# Minibinder design against a Schaalia cardiffensis DUF4258 protein

The target is a DUF4258 domain-containing protein from Schaalia cardiffensis.

Target sequence: MPRIKRISYHGRRRAAERQISEQELLEVLNDYSLSRPAANGDRMLFEGHVHADGSRVCVVVSWPPDETDSVVVVTCWRK

Starting binder sequence: SNFNFSNKQVKEMIMTPAKIYLKKMERLKKEADDKEFVKKEKEILKEWKAVEKAQKEMLKDLLGLEDPDKIEMIYDMFLDEAEEELDEEEEEEN

Here is the predicted structure of the unmutated complex.
């Protein structure tokens, strides 16, 4: 499972606005129920349920992961 | 294959203001101390939120989208691309 290399400035603003913690982002990346391309193969969408309240969280990351198996978080939201 | 950034005019209508906003924020981070940064960042974000709302409505209308989550995702991807282009431009200048 990929690790988070960093969260972009825009991604940090979205996470703060939507009250999504880094732990919740990792939960989705480690145990998602859905994954699919979000663009021409340079972004991936992951969707999963978070442990705190069982809500569905979506995370868009850079794709593919880099040499250290890490991605950049682009944005996130709750469904 | 699910999303295509081929419409250059739509992309630039969103990305140009986004780059201006990001450059302003980056300059503020370099020039202000932490206290001043927090204060001015709030002011810039307040103004930017009005711009984002208008740009999302424009994107919704141009693409004919009705799913709010999809509109948000596509818009956010344009903002991320603007951030990436700005970072690349700075590397070329240095």
């Amino acid at each position: 499972m990929p690790r988070i290399k960093r969260i972009s400035y825009h991604g940090r603003r979205r996470a703060a606005e939507r009250q999504i913690s880094e732990q919740e982002l990792l939960e989705v990346l480690n145990d998602y129920s859905l994954s699919r391309p979000a663009a021409n193969g340079d972004r991936m969408l992951f969707e999963g349920h978070v442990h705190a309240d069982g809500s569905r969280v979506c995370v868009v990351v850079s794709w593919p992961p880099d040499e250290t198996d890490s991605v950049v978080v682009v944005t996130c939201w709750r469904k | 294959s699910n999303f295509n950034f081929s419409n250059k005019q739509v992309k630039e209508m969103i990305m140009t203001p986004a780059k201006i906003y990001l450059k302003k924020m980056e300059r503020l981070k370099k020039e202000a101390d932490d206290k001043e940064f927090v204060k001015k960042e709030k002011e810039i974000l307040k103004e930017w939120k009005a711009v984002e709302k208008a740009q999302k409505e424009m994107l919704k209308d141009l693409l004919g989208l009705e799913d709010p989550d999809k509109i948000e995702m596509i818009y956010d991807m344009f903002l991320d691309e603007a951030e990436e282009e700005l970072d690349e431009e700075e590397e070329e200048e240095n």

All structures and effects on binding described here are computed predictions, not measurements.

## Around target Tyr9 and His10

The first design makes M25W/Y75D/L79R in the starting binder, which is the parent until a design improves on it. Binder Met25, in helix 1, rests on target Tyr9; in helix 3, Tyr75 grazes target Arg14 and Leu79 lies against target His10. Predicted affinity falls, and the parent stays. No reliable pose emerges, so the mutations cannot be judged separately, though an arginine may be unwelcome so near the target's own.

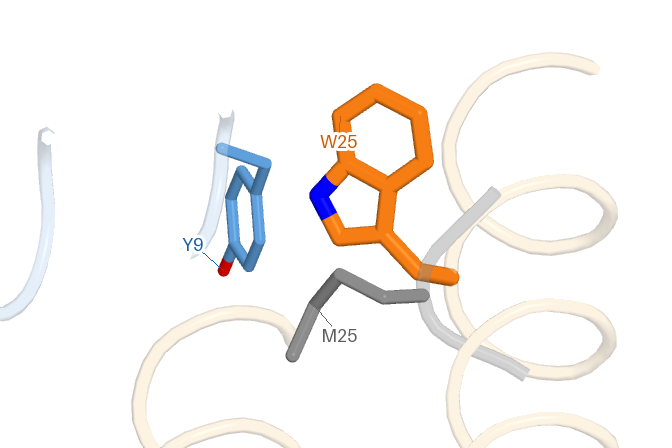
M25W overlaid on the parent's pose beside target Tyr9, with the old side chain gray, the new one orange and target residues blue. Each close-up shows one of several predicted models, with close polar atoms joined by dashes; the text counts only contacts that most of the models share.

E83A shortens a helix 3 glutamate that hydrogen-bonds to the backbone of target Tyr9 and His10 and leans on Tyr9. Predicted affinity drops sharply, and the mutation is discarded. The binder has no dependable placement, probably because alanine cannot accept those hydrogen bonds.

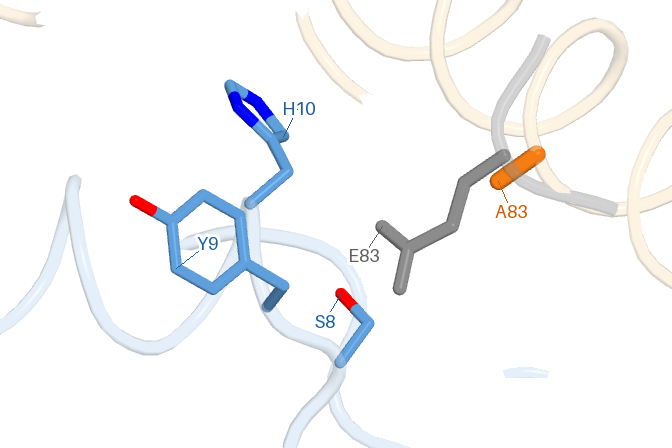
E83A overlaid on the parent's pose, with target Ser8, Tyr9 and His10.

E83Y gives the same backbone-binding position an aromatic ring. It is predicted to destabilize the complex severely and is not kept. Again the pose is uncertain. With both a small and a large replacement faring poorly, the carboxylate itself seems to be what the target backbone needs.

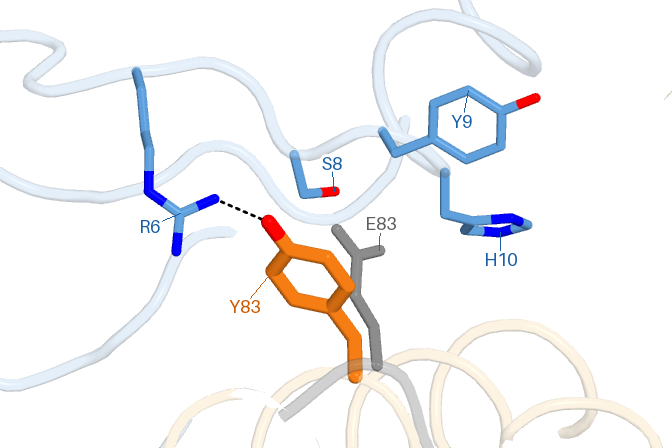
E83Y with target Arg6, Ser8, Tyr9 and His10.

## Along the face of helix 3

E72S replaces a binder glutamate that forms a salt bridge with target Arg18. Predicted affinity rises, and this design becomes the parent. Ser72 only brushes Arg18. Binder Tyr21 now hydrogen-bonds to target Tyr9 and touches both it and His10, while binder Glu41 loses its bond to Tyr9 and Asp76 its packing against His10. A small shift in seating may outweigh the lost salt bridge.

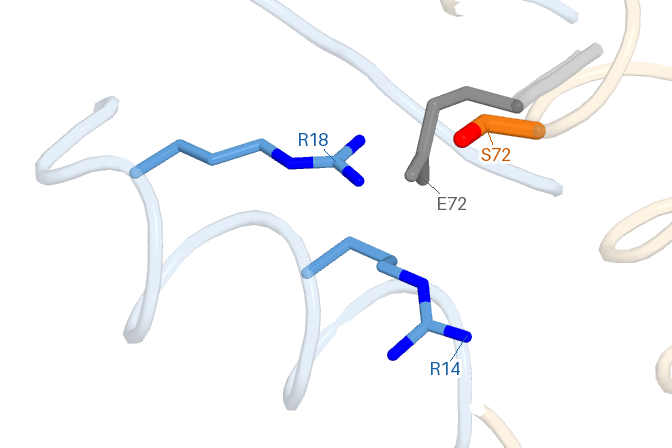
E72S with target Arg14 and Arg18.

E88K reverses a charge late in helix 3, where the glutamate has no lasting target contact. Predicted affinity is lower, so the parent stands. The lysine is also out of contact, and binder Tyr21 loses its hydrogen bond to target Tyr9. Added positive charge may be unfavorable near an arginine-rich surface, but the local contacts offer no explanation.

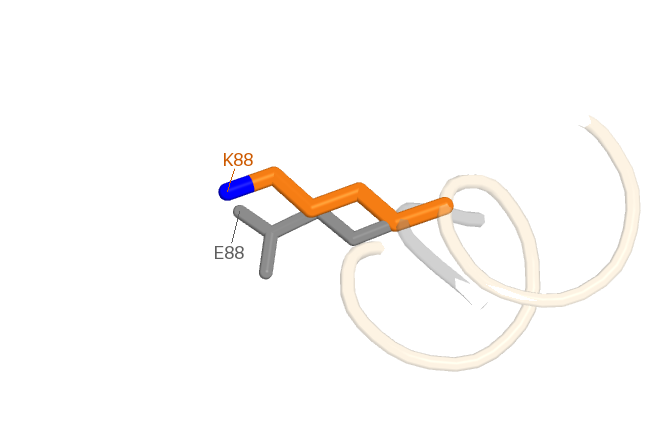
E88K, with no target residue near enough to draw.

D80V replaces a binder aspartate that pairs with target Arg43 and touches Val74. The mutation is predicted to destabilize the complex and is set aside. Valine meets target Ser8 and Val74, but in this parent the new packing apparently does not repay the lost salt bridge.

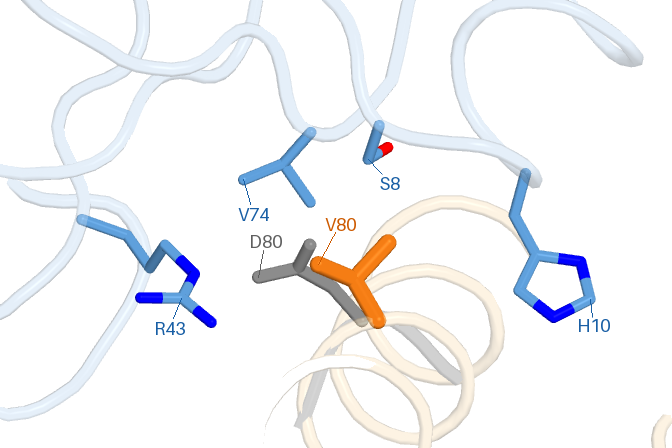
D80V with target Ser8, His10, Arg43 and Val74.

## Opposite target His10

L79M alters the binder leucine lying against target His10. Predicted affinity is essentially unchanged, and the parent keeps Leu79. Methionine, similarly sized and nonpolar, preserves the contact. Binder Tyr21 loses its Tyr9 hydrogen bond and His10 contact, while Met25 settles against target Tyr9, Ser72 hydrogen-bonds to target Arg18 and Lys29 nears the like-charged target Arg12. These shifts seem to cancel.

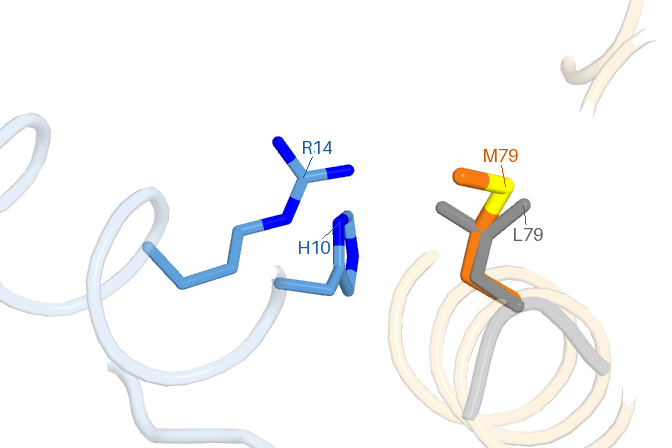
L79M with target His10 and Arg14.

L79Q swaps that leucine on target His10 for an amide. Predicted affinity is far lower, and the design is dropped. No convincing pose remains. Glutamine is close to methionine in size, so polarity is the likely problem.

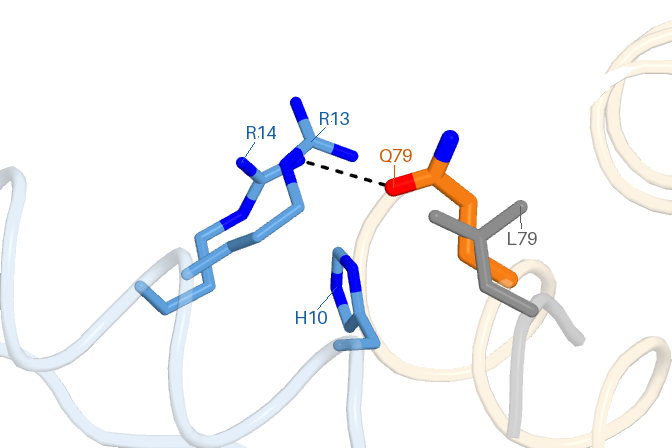
L79Q with target His10, Arg13 and Arg14.

L79A trims the same His10-facing leucine to a methyl group. This is predicted to destabilize the complex greatly, and Leu79 stays. Alanine still touches target His10, binder Asp76 gains packing and a hydrogen bond there, and Asp80 bonds to target Ser8, but binder Tyr21 leaves Tyr9 and His10. Alanine probably covers too little of the histidine ring, whatever polar contacts form nearby.

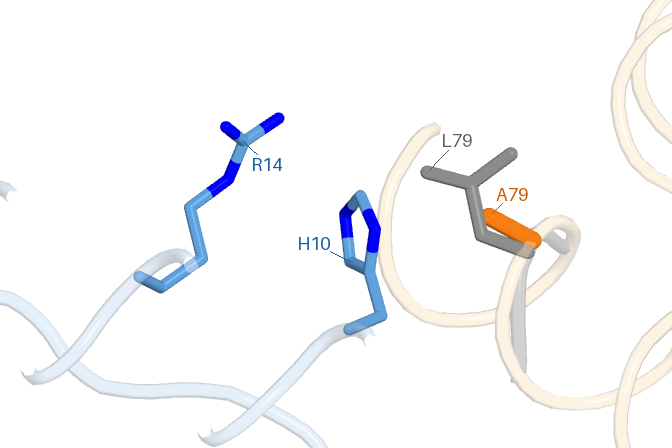
L79A with target His10 and Arg14.

## Helix 3 across the target's strands

D76E/D80L changes two binder aspartates. Asp76 lies against target Arg14 and Thr75, forming a salt bridge to the first and a hydrogen bond to the second; Asp80 engages target Arg43 and Val74. Predicted affinity falls steeply, and neither mutation is kept. The placement is unresolved. Glutamate may overreach the snug position of Asp76, or leucine may be too bulky at 80.

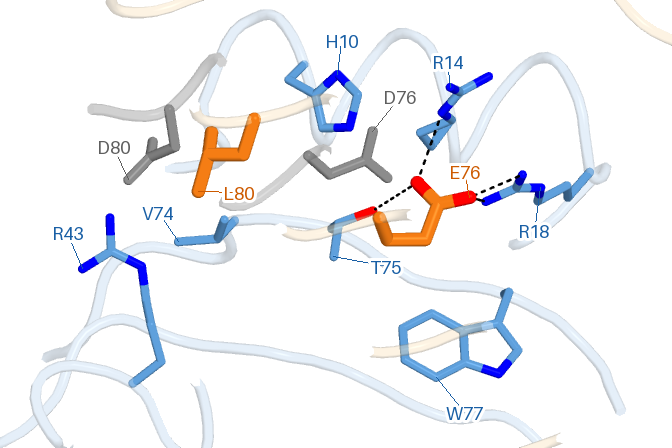
D76E/D80L with target His10, Arg14, Arg43, Val74 and Thr75.

Next comes M73I/L79S/D80F. Binder Met73 sits on target Ala38, Val60 and Trp77, Leu79 on His10, and Asp80 by Arg43 and Val74. The set is predicted to destabilize the complex heavily and goes no further. There is no trustworthy pose. Serine is both small and polar, traits that each fared poorly at 79, though the other mutations may contribute.

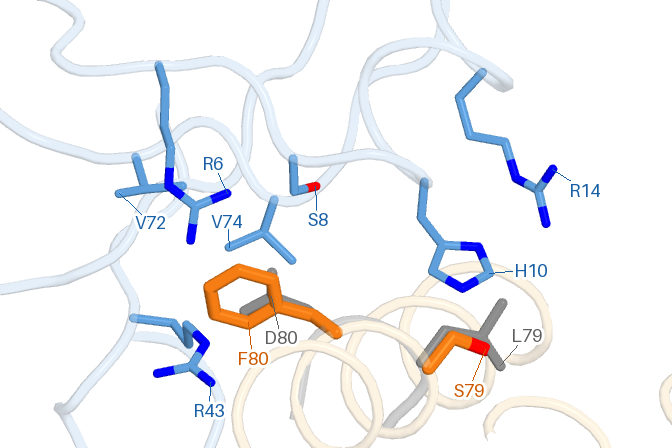
L79S and D80F with target Ser8, His10, Arg14, Arg43 and Val74.

K70E/D80V reverses the charge of binder Lys70, which has no persistent target contact, and again replaces the aspartate paired with target Arg43. Predicted affinity is higher, and both mutations enter the parent. Val80 meets target Ser8 and Val74 as before, Glu70 makes no stable contact, and binder Glu83 gains a hydrogen bond to the target His10 backbone. Since D80V alone lowered predicted affinity in the same parent, K70E makes the difference, perhaps through longer-range attraction to the target's arginines. Whether it needs Val80 is untested.

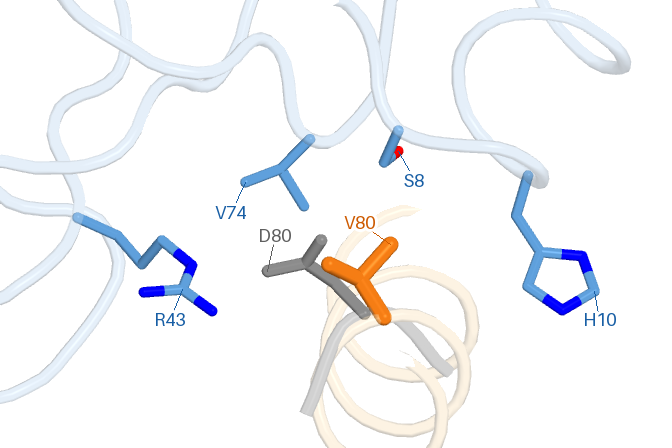
D80V with target Ser8, His10, Arg43 and Val74.

## Helix 2 and the central helix 3 contacts

E52Q neutralizes a helix 2 glutamate that forms salt bridges with target Arg13 and Arg14. Predicted affinity falls, so Glu52 is retained. Glutamine manages only a hydrogen bond to Arg14. The two side chains are nearly identical in shape, which points to the charge.

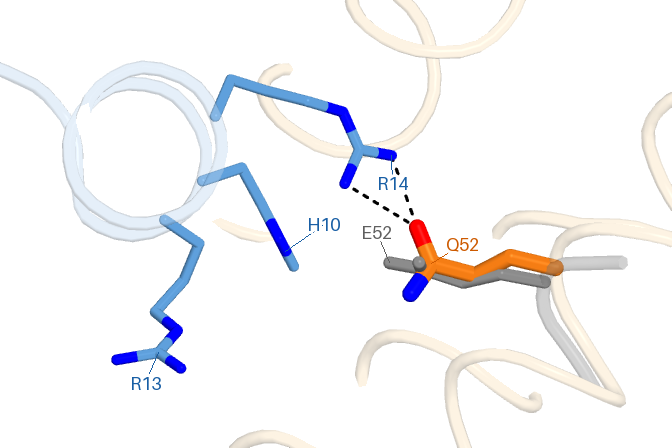
E52Q with target His10, Arg13 and Arg14.

In M77F/L79F/E83D, binder Met77 starts against target Ala38 and Arg43, Leu79 against His10, and Glu83 along Ser8, Tyr9 and His10 with its backbone hydrogen bonds. Predicted affinity is much lower, and the parent is unchanged. The binder cannot be placed with confidence. Aspartate may be too short to reach the backbone, or the rings may crowd the interface.

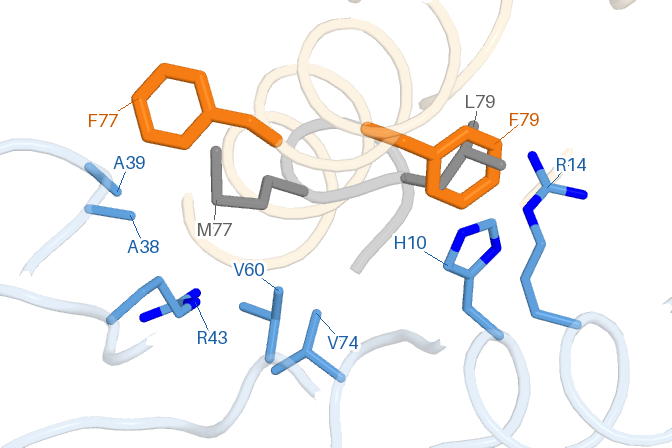
M77F and L79F with target His10, Arg14, Ala38, Arg43 and Val60.

L45R/V80I changes binder Leu45, which lies along target Arg13 from helix 2, and Val80, which touches target Ser8 and Val74. The pair is predicted to destabilize the complex markedly and is discarded. The pose is poorly defined. Repulsion between the new arginine and Arg13 is plausible, but crowding by isoleucine cannot be excluded.

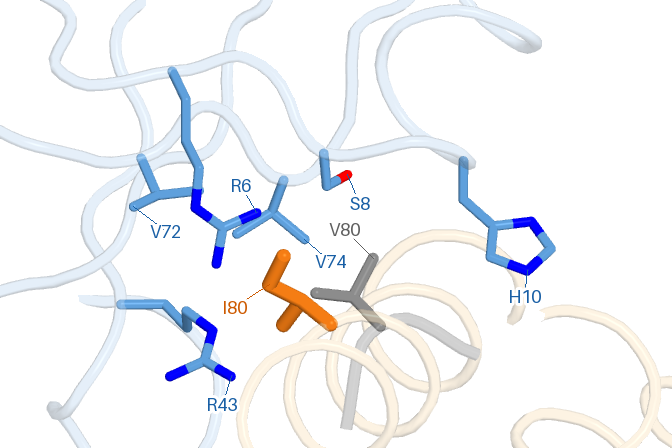
V80I with target Ser8, His10, Arg43 and Val74.

D69I/D76S/M77W alters binder Asp69, which touches and hydrogen-bonds to target Trp77; Asp76, which engages target Arg14 and Thr75; and Met77, beside target Ala38 and Arg43. Predicted affinity plunges, and none is carried forward. No clear pose results. Removing two well-placed carboxylates while adding a large ring offers several possible causes.

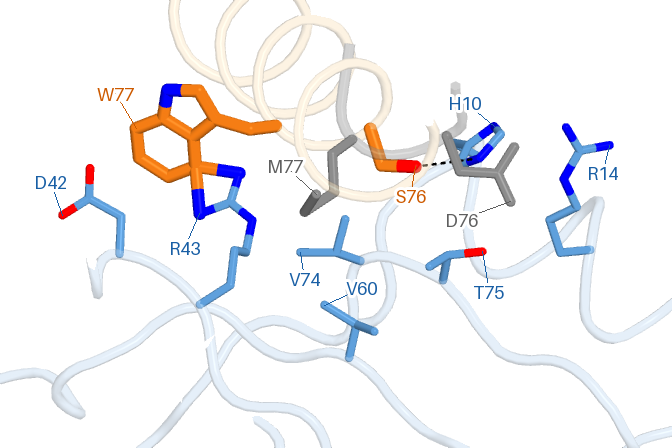
D76S and M77W with target His10, Arg14, Arg43, Val60 and Thr75.

## The helix 3 tail and the nonpolar contacts

E92A removes a glutamate near the binder's C-terminus that makes no regular target contact. Predicted affinity holds about level, and the parent stays. Alanine is likewise out of contact, suggesting that this charge is too remote to matter.

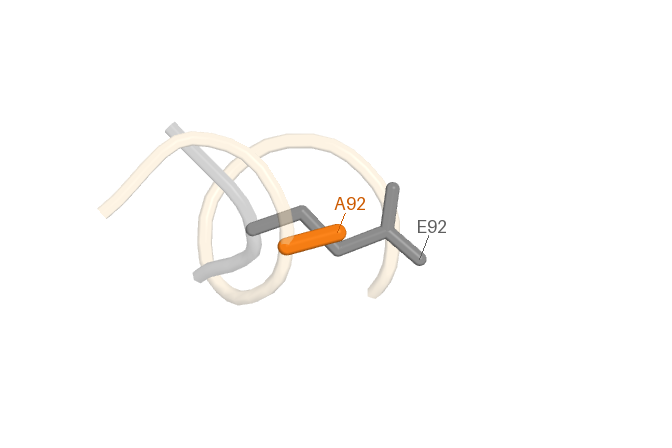
E92A, with no target residue within drawing range.

M25V/M77I/L79V places β-branched side chains where binder Met25 skims target Tyr9, Met77 meets target Ala38 and Arg43, and Leu79 covers target His10. The combination is predicted to stabilize the complex and is adopted. Val25 rests on Tyr9, Ile77 on Arg43 and Val60, and Val79 on His10. Binder Tyr21 withdraws from Tyr9 and His10, Glu41 regains its Tyr9 hydrogen bond, and Lys49 pairs with target Glu17 while nearing the like-charged Arg14. Compact nonpolar groups may seat the helices better, though no single mutation can be credited.

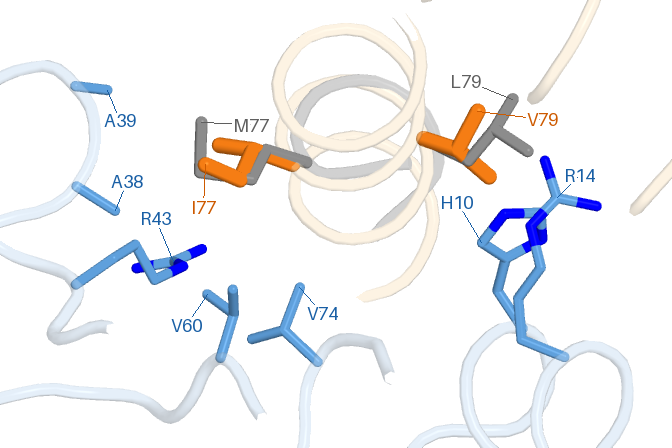
M77I and L79V with target His10, Ala38, Arg43, Val60 and Val74.

## The resulting complex

That design is the best overall. It carries M25V/K70E/E72S/M77I/L79V/D80V, with a confidently modelled interface and predicted affinity far above that of the starting binder.

Final binder sequence: SNFNFSNKQVKEMIMTPAKIYLKKVERLKKEADDKEFVKKEKEILKEWKAVEKAQKEMLKDLLGLEDPDEISMIYDIFVVEAEEELDEEEEEEN

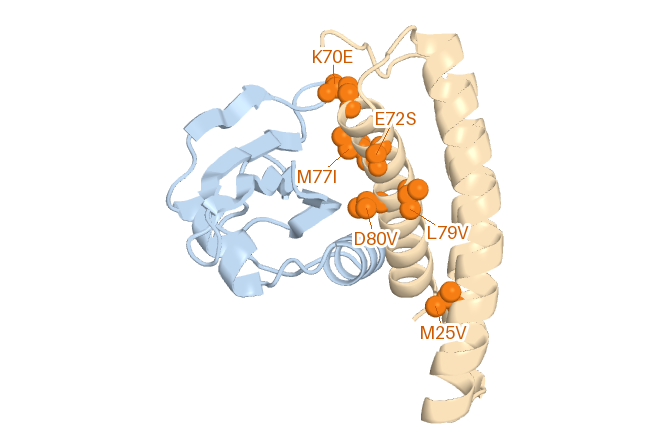
The final complex, with the target pale blue, the binder pale orange and side chains that differ from the start as orange spheres.

## What the target wants from a binder

The predictions favor carboxylates at specific sites. The clearest are binder Glu83, bonded to the backbone of target Tyr9 and His10, and Glu52, paired with target Arg14. Binder Asp76, against target His10, Arg14 and Thr75, and Asp69, on target Trp77, also look worth keeping, although they were changed only in combinations. In the final model, binder Glu70 reaches target Arg36 and Glu84 pairs with Arg43. Not every salt bridge is needed, since serine is favored over glutamate at binder position 72.

Between these charges, the predictions favor moderately sized nonpolar side chains. Binder position 79 covers target His10 with leucine, methionine or, in the final combination, valine. Binder Met73, Ile77 and Val80 line the target's strands around Val60, Val74 and Trp77, with Val80 favored only alongside Glu70. Binder Leu22 and Val25 flank target Tyr9, and Leu45 lies along target Arg13.

The predictions argue against replacing binder Glu83, neutralizing Glu52, or making position 79 tiny or polar. Every design that added a positive charge or an aromatic ring also had lower predicted affinity, though most carried other mutations too.